Researcher: The target is an Asp23/Gls24 family envelope stress response protein from Corynebacterium. The site spans strands and neighbouring helices, and the binder is a nanobody, numbered sequentially along its chain.

Target: MTTPSPSSQPEQRFQLFLDAAQRIKEAVTSLEGVAGLSAGSFGEISLLFAGARVGGIRKPSPREDTAIEIHVVVDVAAEKVLQELGTEIRRAAMAACPQLKRVDVIFADATLGTHV

Starting nanobody: EVQLVESGGGLVQPGGSLTLSCAASGFTISSYDMAWYRQAPGKKRELVAYIENPDNRAYMKSVKGRFTISRDNAKNSVYLQMNSLRAEDTAVYYCAAPRKRTKPTYWGQGTLVTVSS

How do they meet?

Modeller: All structures and binding effects here are computed estimates, untested by experiment. The nanobody's R57, Y59 and K61 pair backbone to backbone with the target strand at V105 and F107. Its L47 and M60 cover target L82 and F107, while its Y50 and E52 face the helix bearing Q83, T87 and R90.

Researcher: What does the first trial, D55G in CDR2, do?

Modeller: It is predicted to bind better and becomes the incumbent. The aspartate only grazes target R102 and D104, whereas glycine's backbone hydrogen-bonds to R102. Binder N56 also gains contact with target V103. Glycine's flexibility may let the loop settle closer.

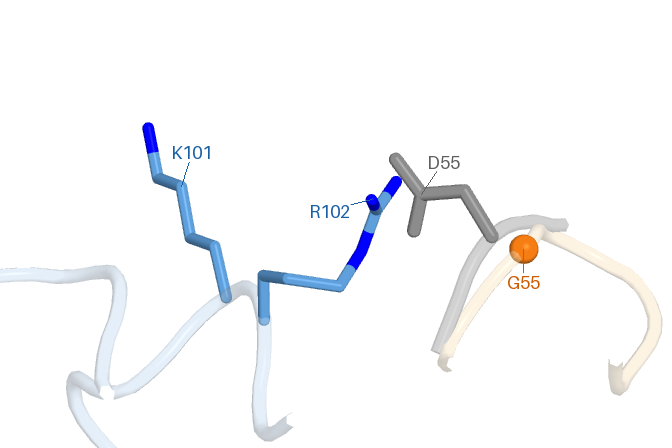
D55G near target K101 and R102, with the old side chain gray, the new residue orange and the target blue. Only one of the repeated predictions is pictured each time, with dashes for its possible hydrogen bonds; only those that persist from model to model count as bonds in the text.

Researcher: And D33S/R57S?

Modeller: That pair is predicted to bind far worse. In the incumbent, D33 hydrogen-bonds to target Q83, and R57 makes backbone bonds with target D104 and V105. The variant cannot be placed reliably, and either swap could be responsible.

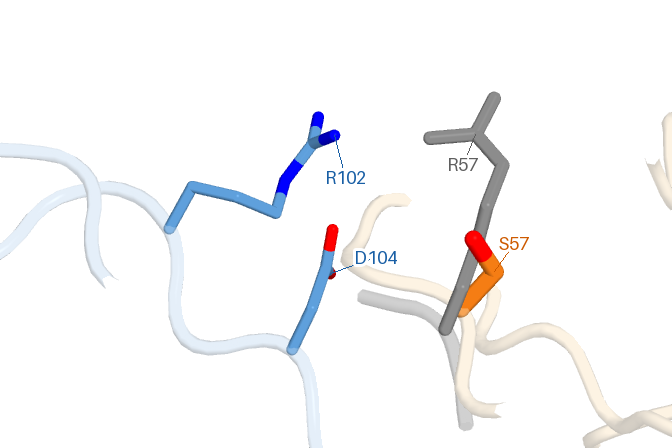
R57S overlaid on the earlier pose, with target R102 and D104.

Researcher: What about A58F, also in CDR2?

Modeller: Predicted binding is far worse. Alanine rests against target V105, amid the paired backbones. With phenylalanine no dependable arrangement emerges, probably because the ring lacks room.

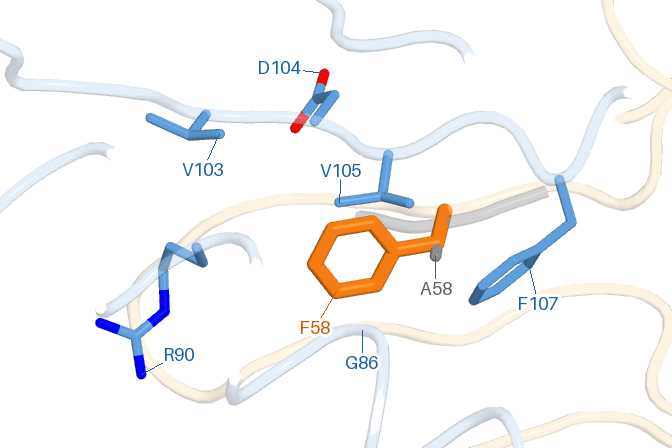
A58F overlaid on the earlier pose, near target G86, V105 and F107.

Researcher: How does Y50R/G55K fare?

Modeller: It is predicted to bind much worse. Y50 lies against target Q83, G86 and F107 and hydrogen-bonds to the T87 backbone, while G55 bonds to target R102. The variant's placement is uncertain. Burying a charge or losing glycine's flexibility could each explain it.

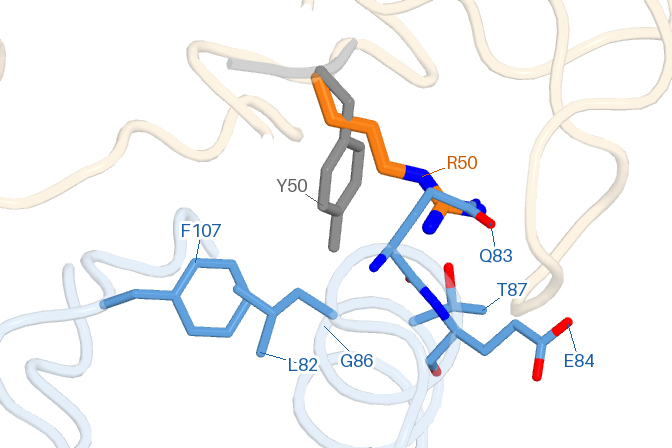
Y50R overlaid on the earlier pose, near target Q83, G86, T87 and F107.

Researcher: And N56S/K100D?

Modeller: Predicted binding is about the same, so the incumbent stays. Serine loses contact with target R102 but still touches R90 and hydrogen-bonds to the V103 backbone, which apparently suffices. Binder position 100, in CDR3, has no lasting contact with either charge.

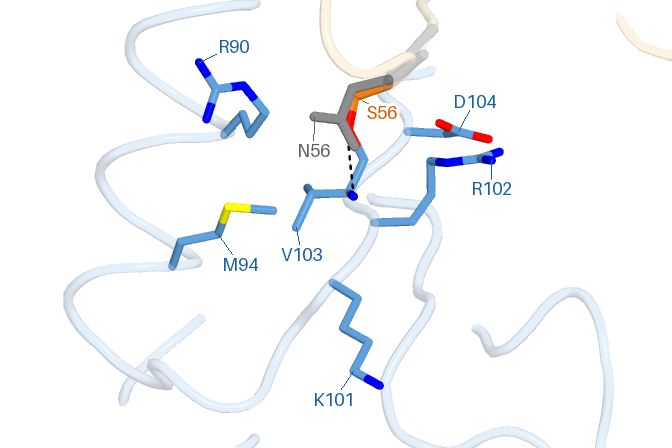
N56S near target R90, R102 and V103.

Researcher: What does P98S do in CDR3?

Modeller: It leaves predicted binding essentially level and is not kept. Proline leans on target Q83, and serine hydrogen-bonds to it instead. Binder R101 also comes near target R91, and those like charges may offset any gain.

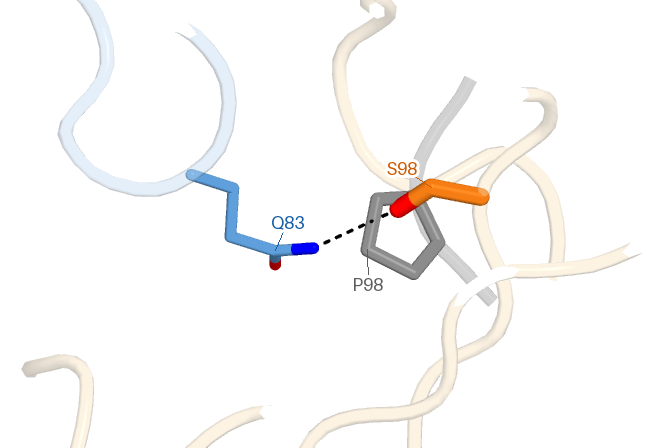
P98S beside target Q83.

Researcher: What about A58L?

Modeller: Leucine is predicted to bind far worse. Alanine's fit against target V105 gives way to an unreliable pose. As with phenylalanine, bulk probably holds the paired backbones apart.

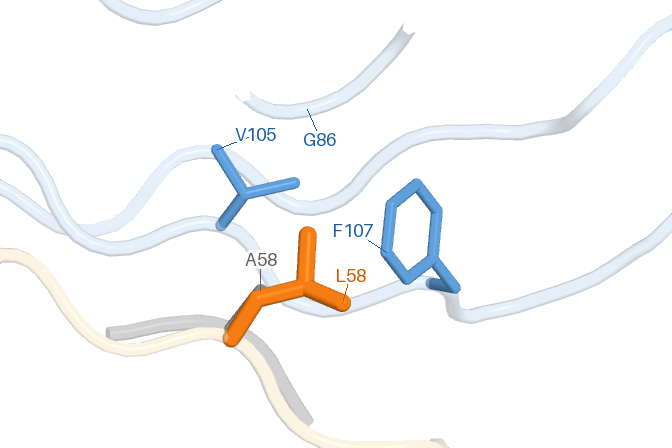
A58L overlaid on the earlier pose, with target G86, V105 and F107.

Researcher: And R101G in CDR3?

Modeller: This variant is predicted to bind far better and becomes the incumbent, retaining D55G. Neither residue touches the target consistently, so contacts don't explain the gain. Removing a positive charge that can approach target R91, or freeing the loop, might contribute.

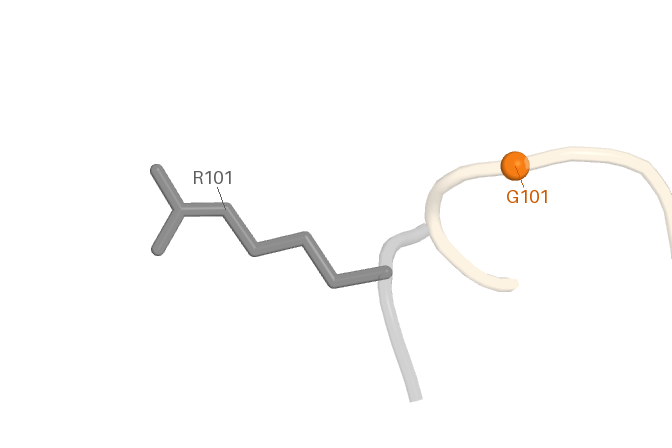
R101G, with the old binder overlaid on the new pose and no target residue near enough to draw.

Researcher: How does G55A compare?

Modeller: Far worse binding is predicted. Glycine's backbone bond to target R102 disappears, leaving alanine just brushing R102 and D104. Binder N56 loses its R102 contact too. Since aspartate also trails glycine, this turn may need a backbone shape that side chains disfavor.

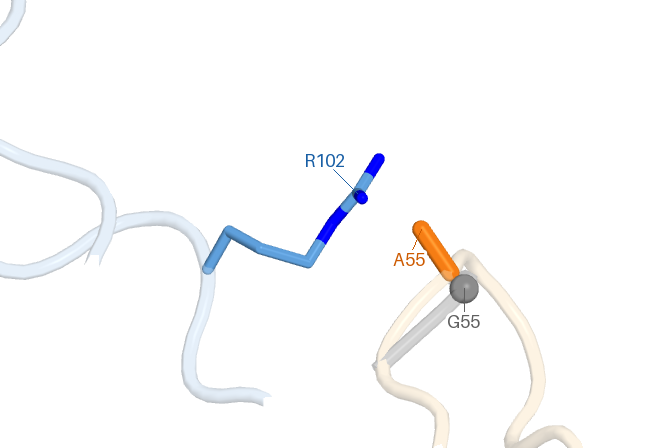
G55A beside target R102.

Researcher: What about P98S on this incumbent?

Modeller: Again predicted binding hardly moves, and proline stays. Serine and binder Y37 gain hydrogen bonds to target Q83, and binder K103 gains a backbone bond to target E84. However, binder D33 loses its bond to Q83, suggesting a rearrangement with little net benefit.

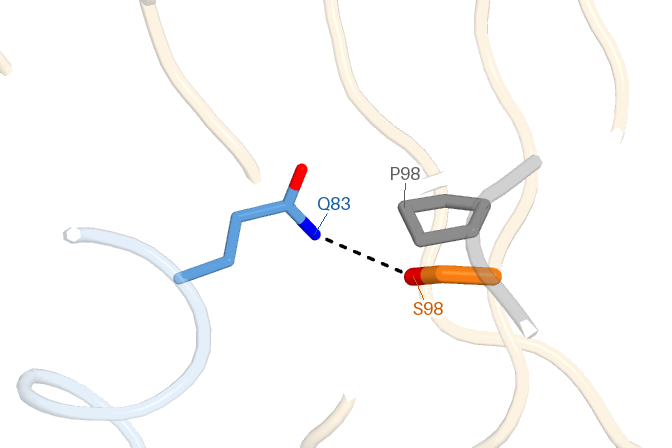
P98S with target Q83.

Researcher: And E52Y in CDR2?

Modeller: It is predicted to bind far worse. Glutamate hydrogen-bonds to target T87 and forms a salt bridge with R90. Bulky, neutral tyrosine cannot replace that charge pair, which may be why no convincing complex emerges.

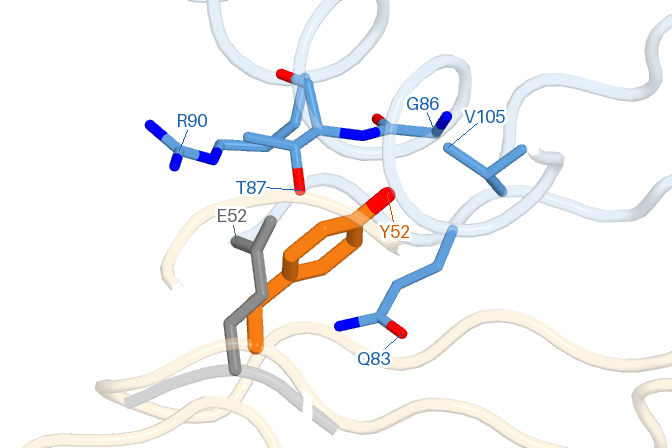
E52Y overlaid on the earlier pose, near target T87 and R90.

Researcher: What happens with E52L/T102V?

Modeller: The prediction is much worse binding. The variant has no trustworthy placement. Leucine cannot make glutamate's polar links to target T87 and R90, while binder T102 has no persistent contact to lose. That points to E52L, though the trial doesn't isolate it.

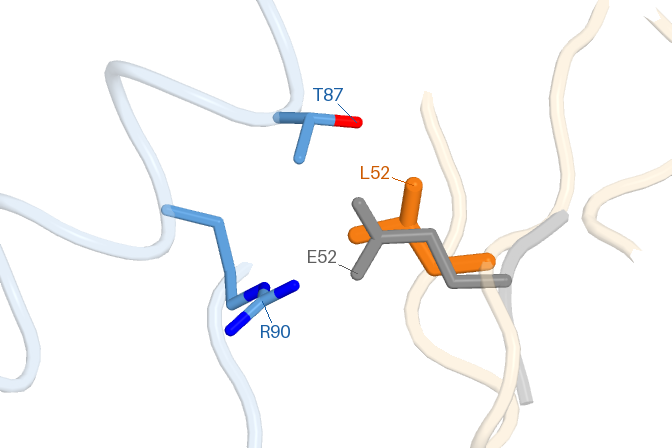
E52L overlaid on the earlier pose, with target T87 and R90.

Researcher: And P54E/A58G, both in CDR2?

Modeller: Together they are predicted to bind better, and both join the incumbent. Proline has no regular contact, whereas glutamate just reaches target R102. Glycine touches target V105 more lightly than alanine, and binder Y50 loses its bond to the target's T87 backbone. Charge attraction or easier strand pairing could help, but neither swap can be credited alone.

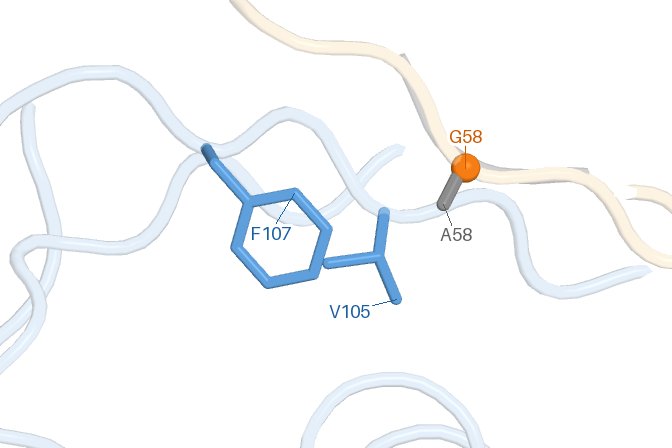
A58G near target V105 and F107.

Researcher: What does R57K do?

Modeller: It is predicted to bind about as well, and arginine stays. Lysine preserves the backbone bonds with target D104 and V105 and still puts a positive charge near target R102, so the two seem interchangeable. Binder N56 loses its R102 contact at no evident cost.

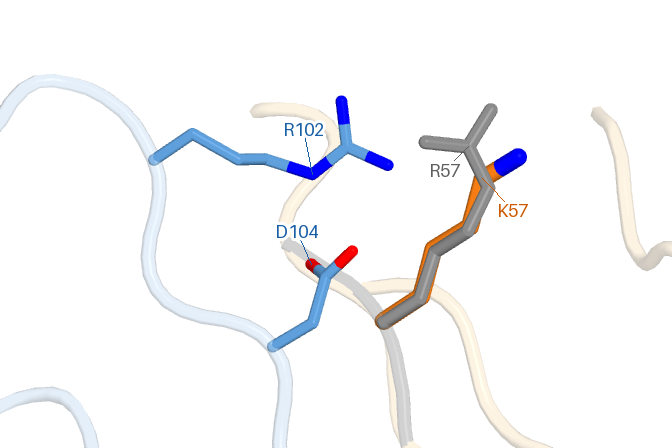
R57K near target R102 and D104.

Researcher: And N56S by itself?

Modeller: Little changes in predicted binding, so it is not carried forward. Serine again holds target R90 and the V103 backbone while releasing R102. Binder E52 trades its hydrogen bond to target T87 for simple packing, and both E52 and E54 settle against target R90. These shifts appear to balance.

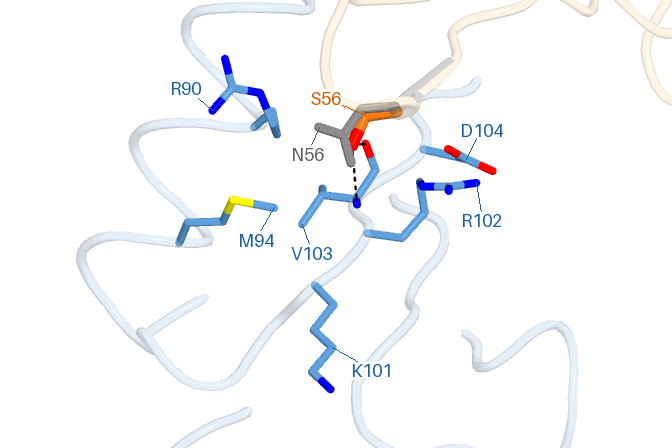
N56S with target R90, R102 and V103.

Researcher: How about Y50T?

Modeller: Threonine is predicted to bind far worse. The tyrosine ring spans target Q83, G86 and F107. A short, branched side chain probably cannot fill that space, and the variant finds no reliable position.

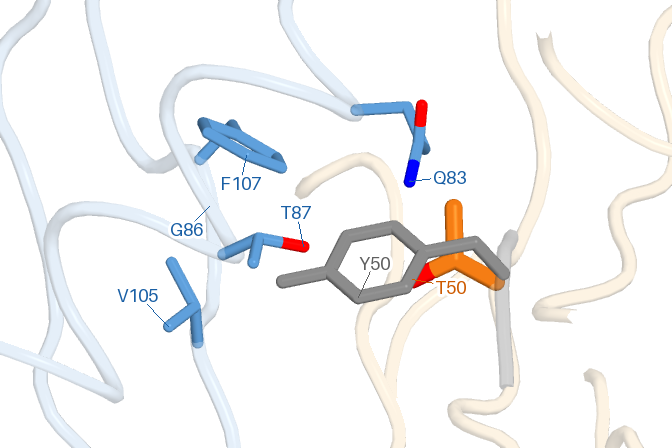
Y50T overlaid on the earlier pose, near target Q83, G86 and F107.

Researcher: And Y50W/N56D?

Modeller: Worse binding is predicted for the pair. Tryptophan keeps tyrosine's contacts and adds target V105, but binder L47 shifts from target F107 to Q83. Aspartate keeps the bond to the target's V103 backbone while bringing negative charge near D104. Crowding, repulsion or both could be at work.

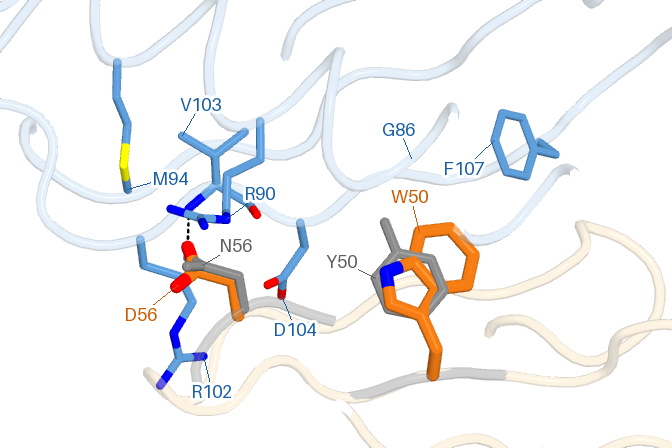
Y50W/N56D near target G86, R90, V103, D104 and F107.

Researcher: What about Y50N?

Modeller: It is predicted to bind far worse. Asparagine still meets target Q83 but loses G86 and F107. Binder R57 gains a salt bridge with target D104, and E52 rests against target R90, yet these apparently cannot make up for the ring.

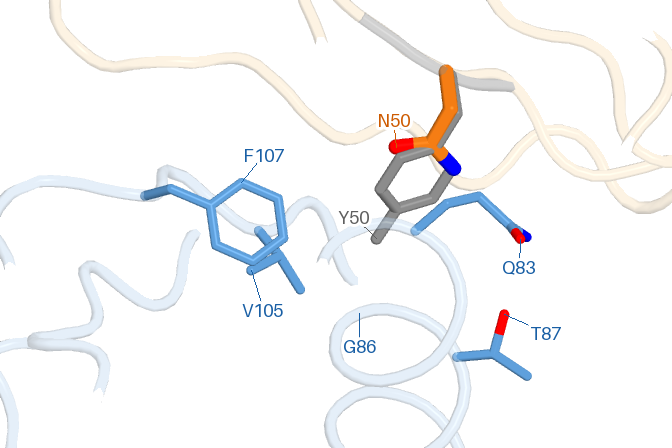
Y50N near target Q83, G86 and F107.

Researcher: Which design is best overall?

Modeller: The one carrying P54E/D55G/A58G/R101G, which is predicted to bind far better than the start, with a confidently modelled interface.

Final nanobody: EVQLVESGGGLVQPGGSLTLSCAASGFTISSYDMAWYRQAPGKKRELVAYIENEGNRGYMKSVKGRFTISRDNAKNSVYLQMNSLRAEDTAVYYCAAPRKGTKPTYWGQGTLVTVSS

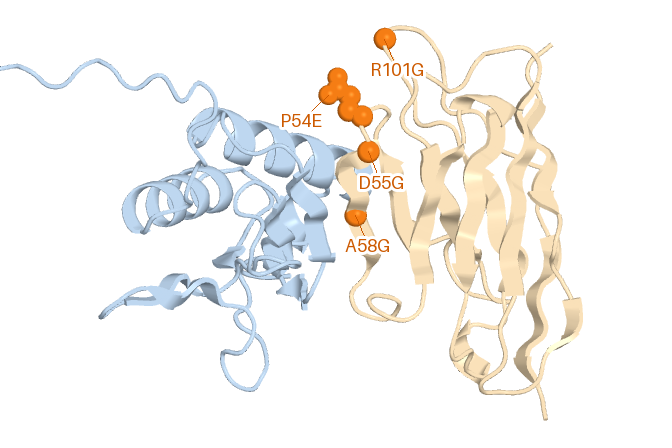
The final complex, target pale blue and binder pale orange, with side chains that differ from the start as orange spheres.

Researcher: So what does this target want from a binder?

Modeller: The predictions favor backbone pairing from binder positions 57, 59 and 61 to the target strand, supported by an aromatic tyrosine at 50 over target G86 and F107, and glutamate at 52 facing target T87 and R90. The best model also has hydrophobic L47 and M60 covering target L82 and F107, and salt bridges from K64 to target E69 and from R99 to target E84, though no trial varies those residues.

Within the binder, they favor glycine at 55, glycine over arginine at 101, and a tiny residue at 58, where glycine does well alongside E54. Serine is tolerated at 56 and 98, and lysine at 57. They argue against bulk at 58, a side chain at 55, losing the acid at 52, and giving up the ring at 50.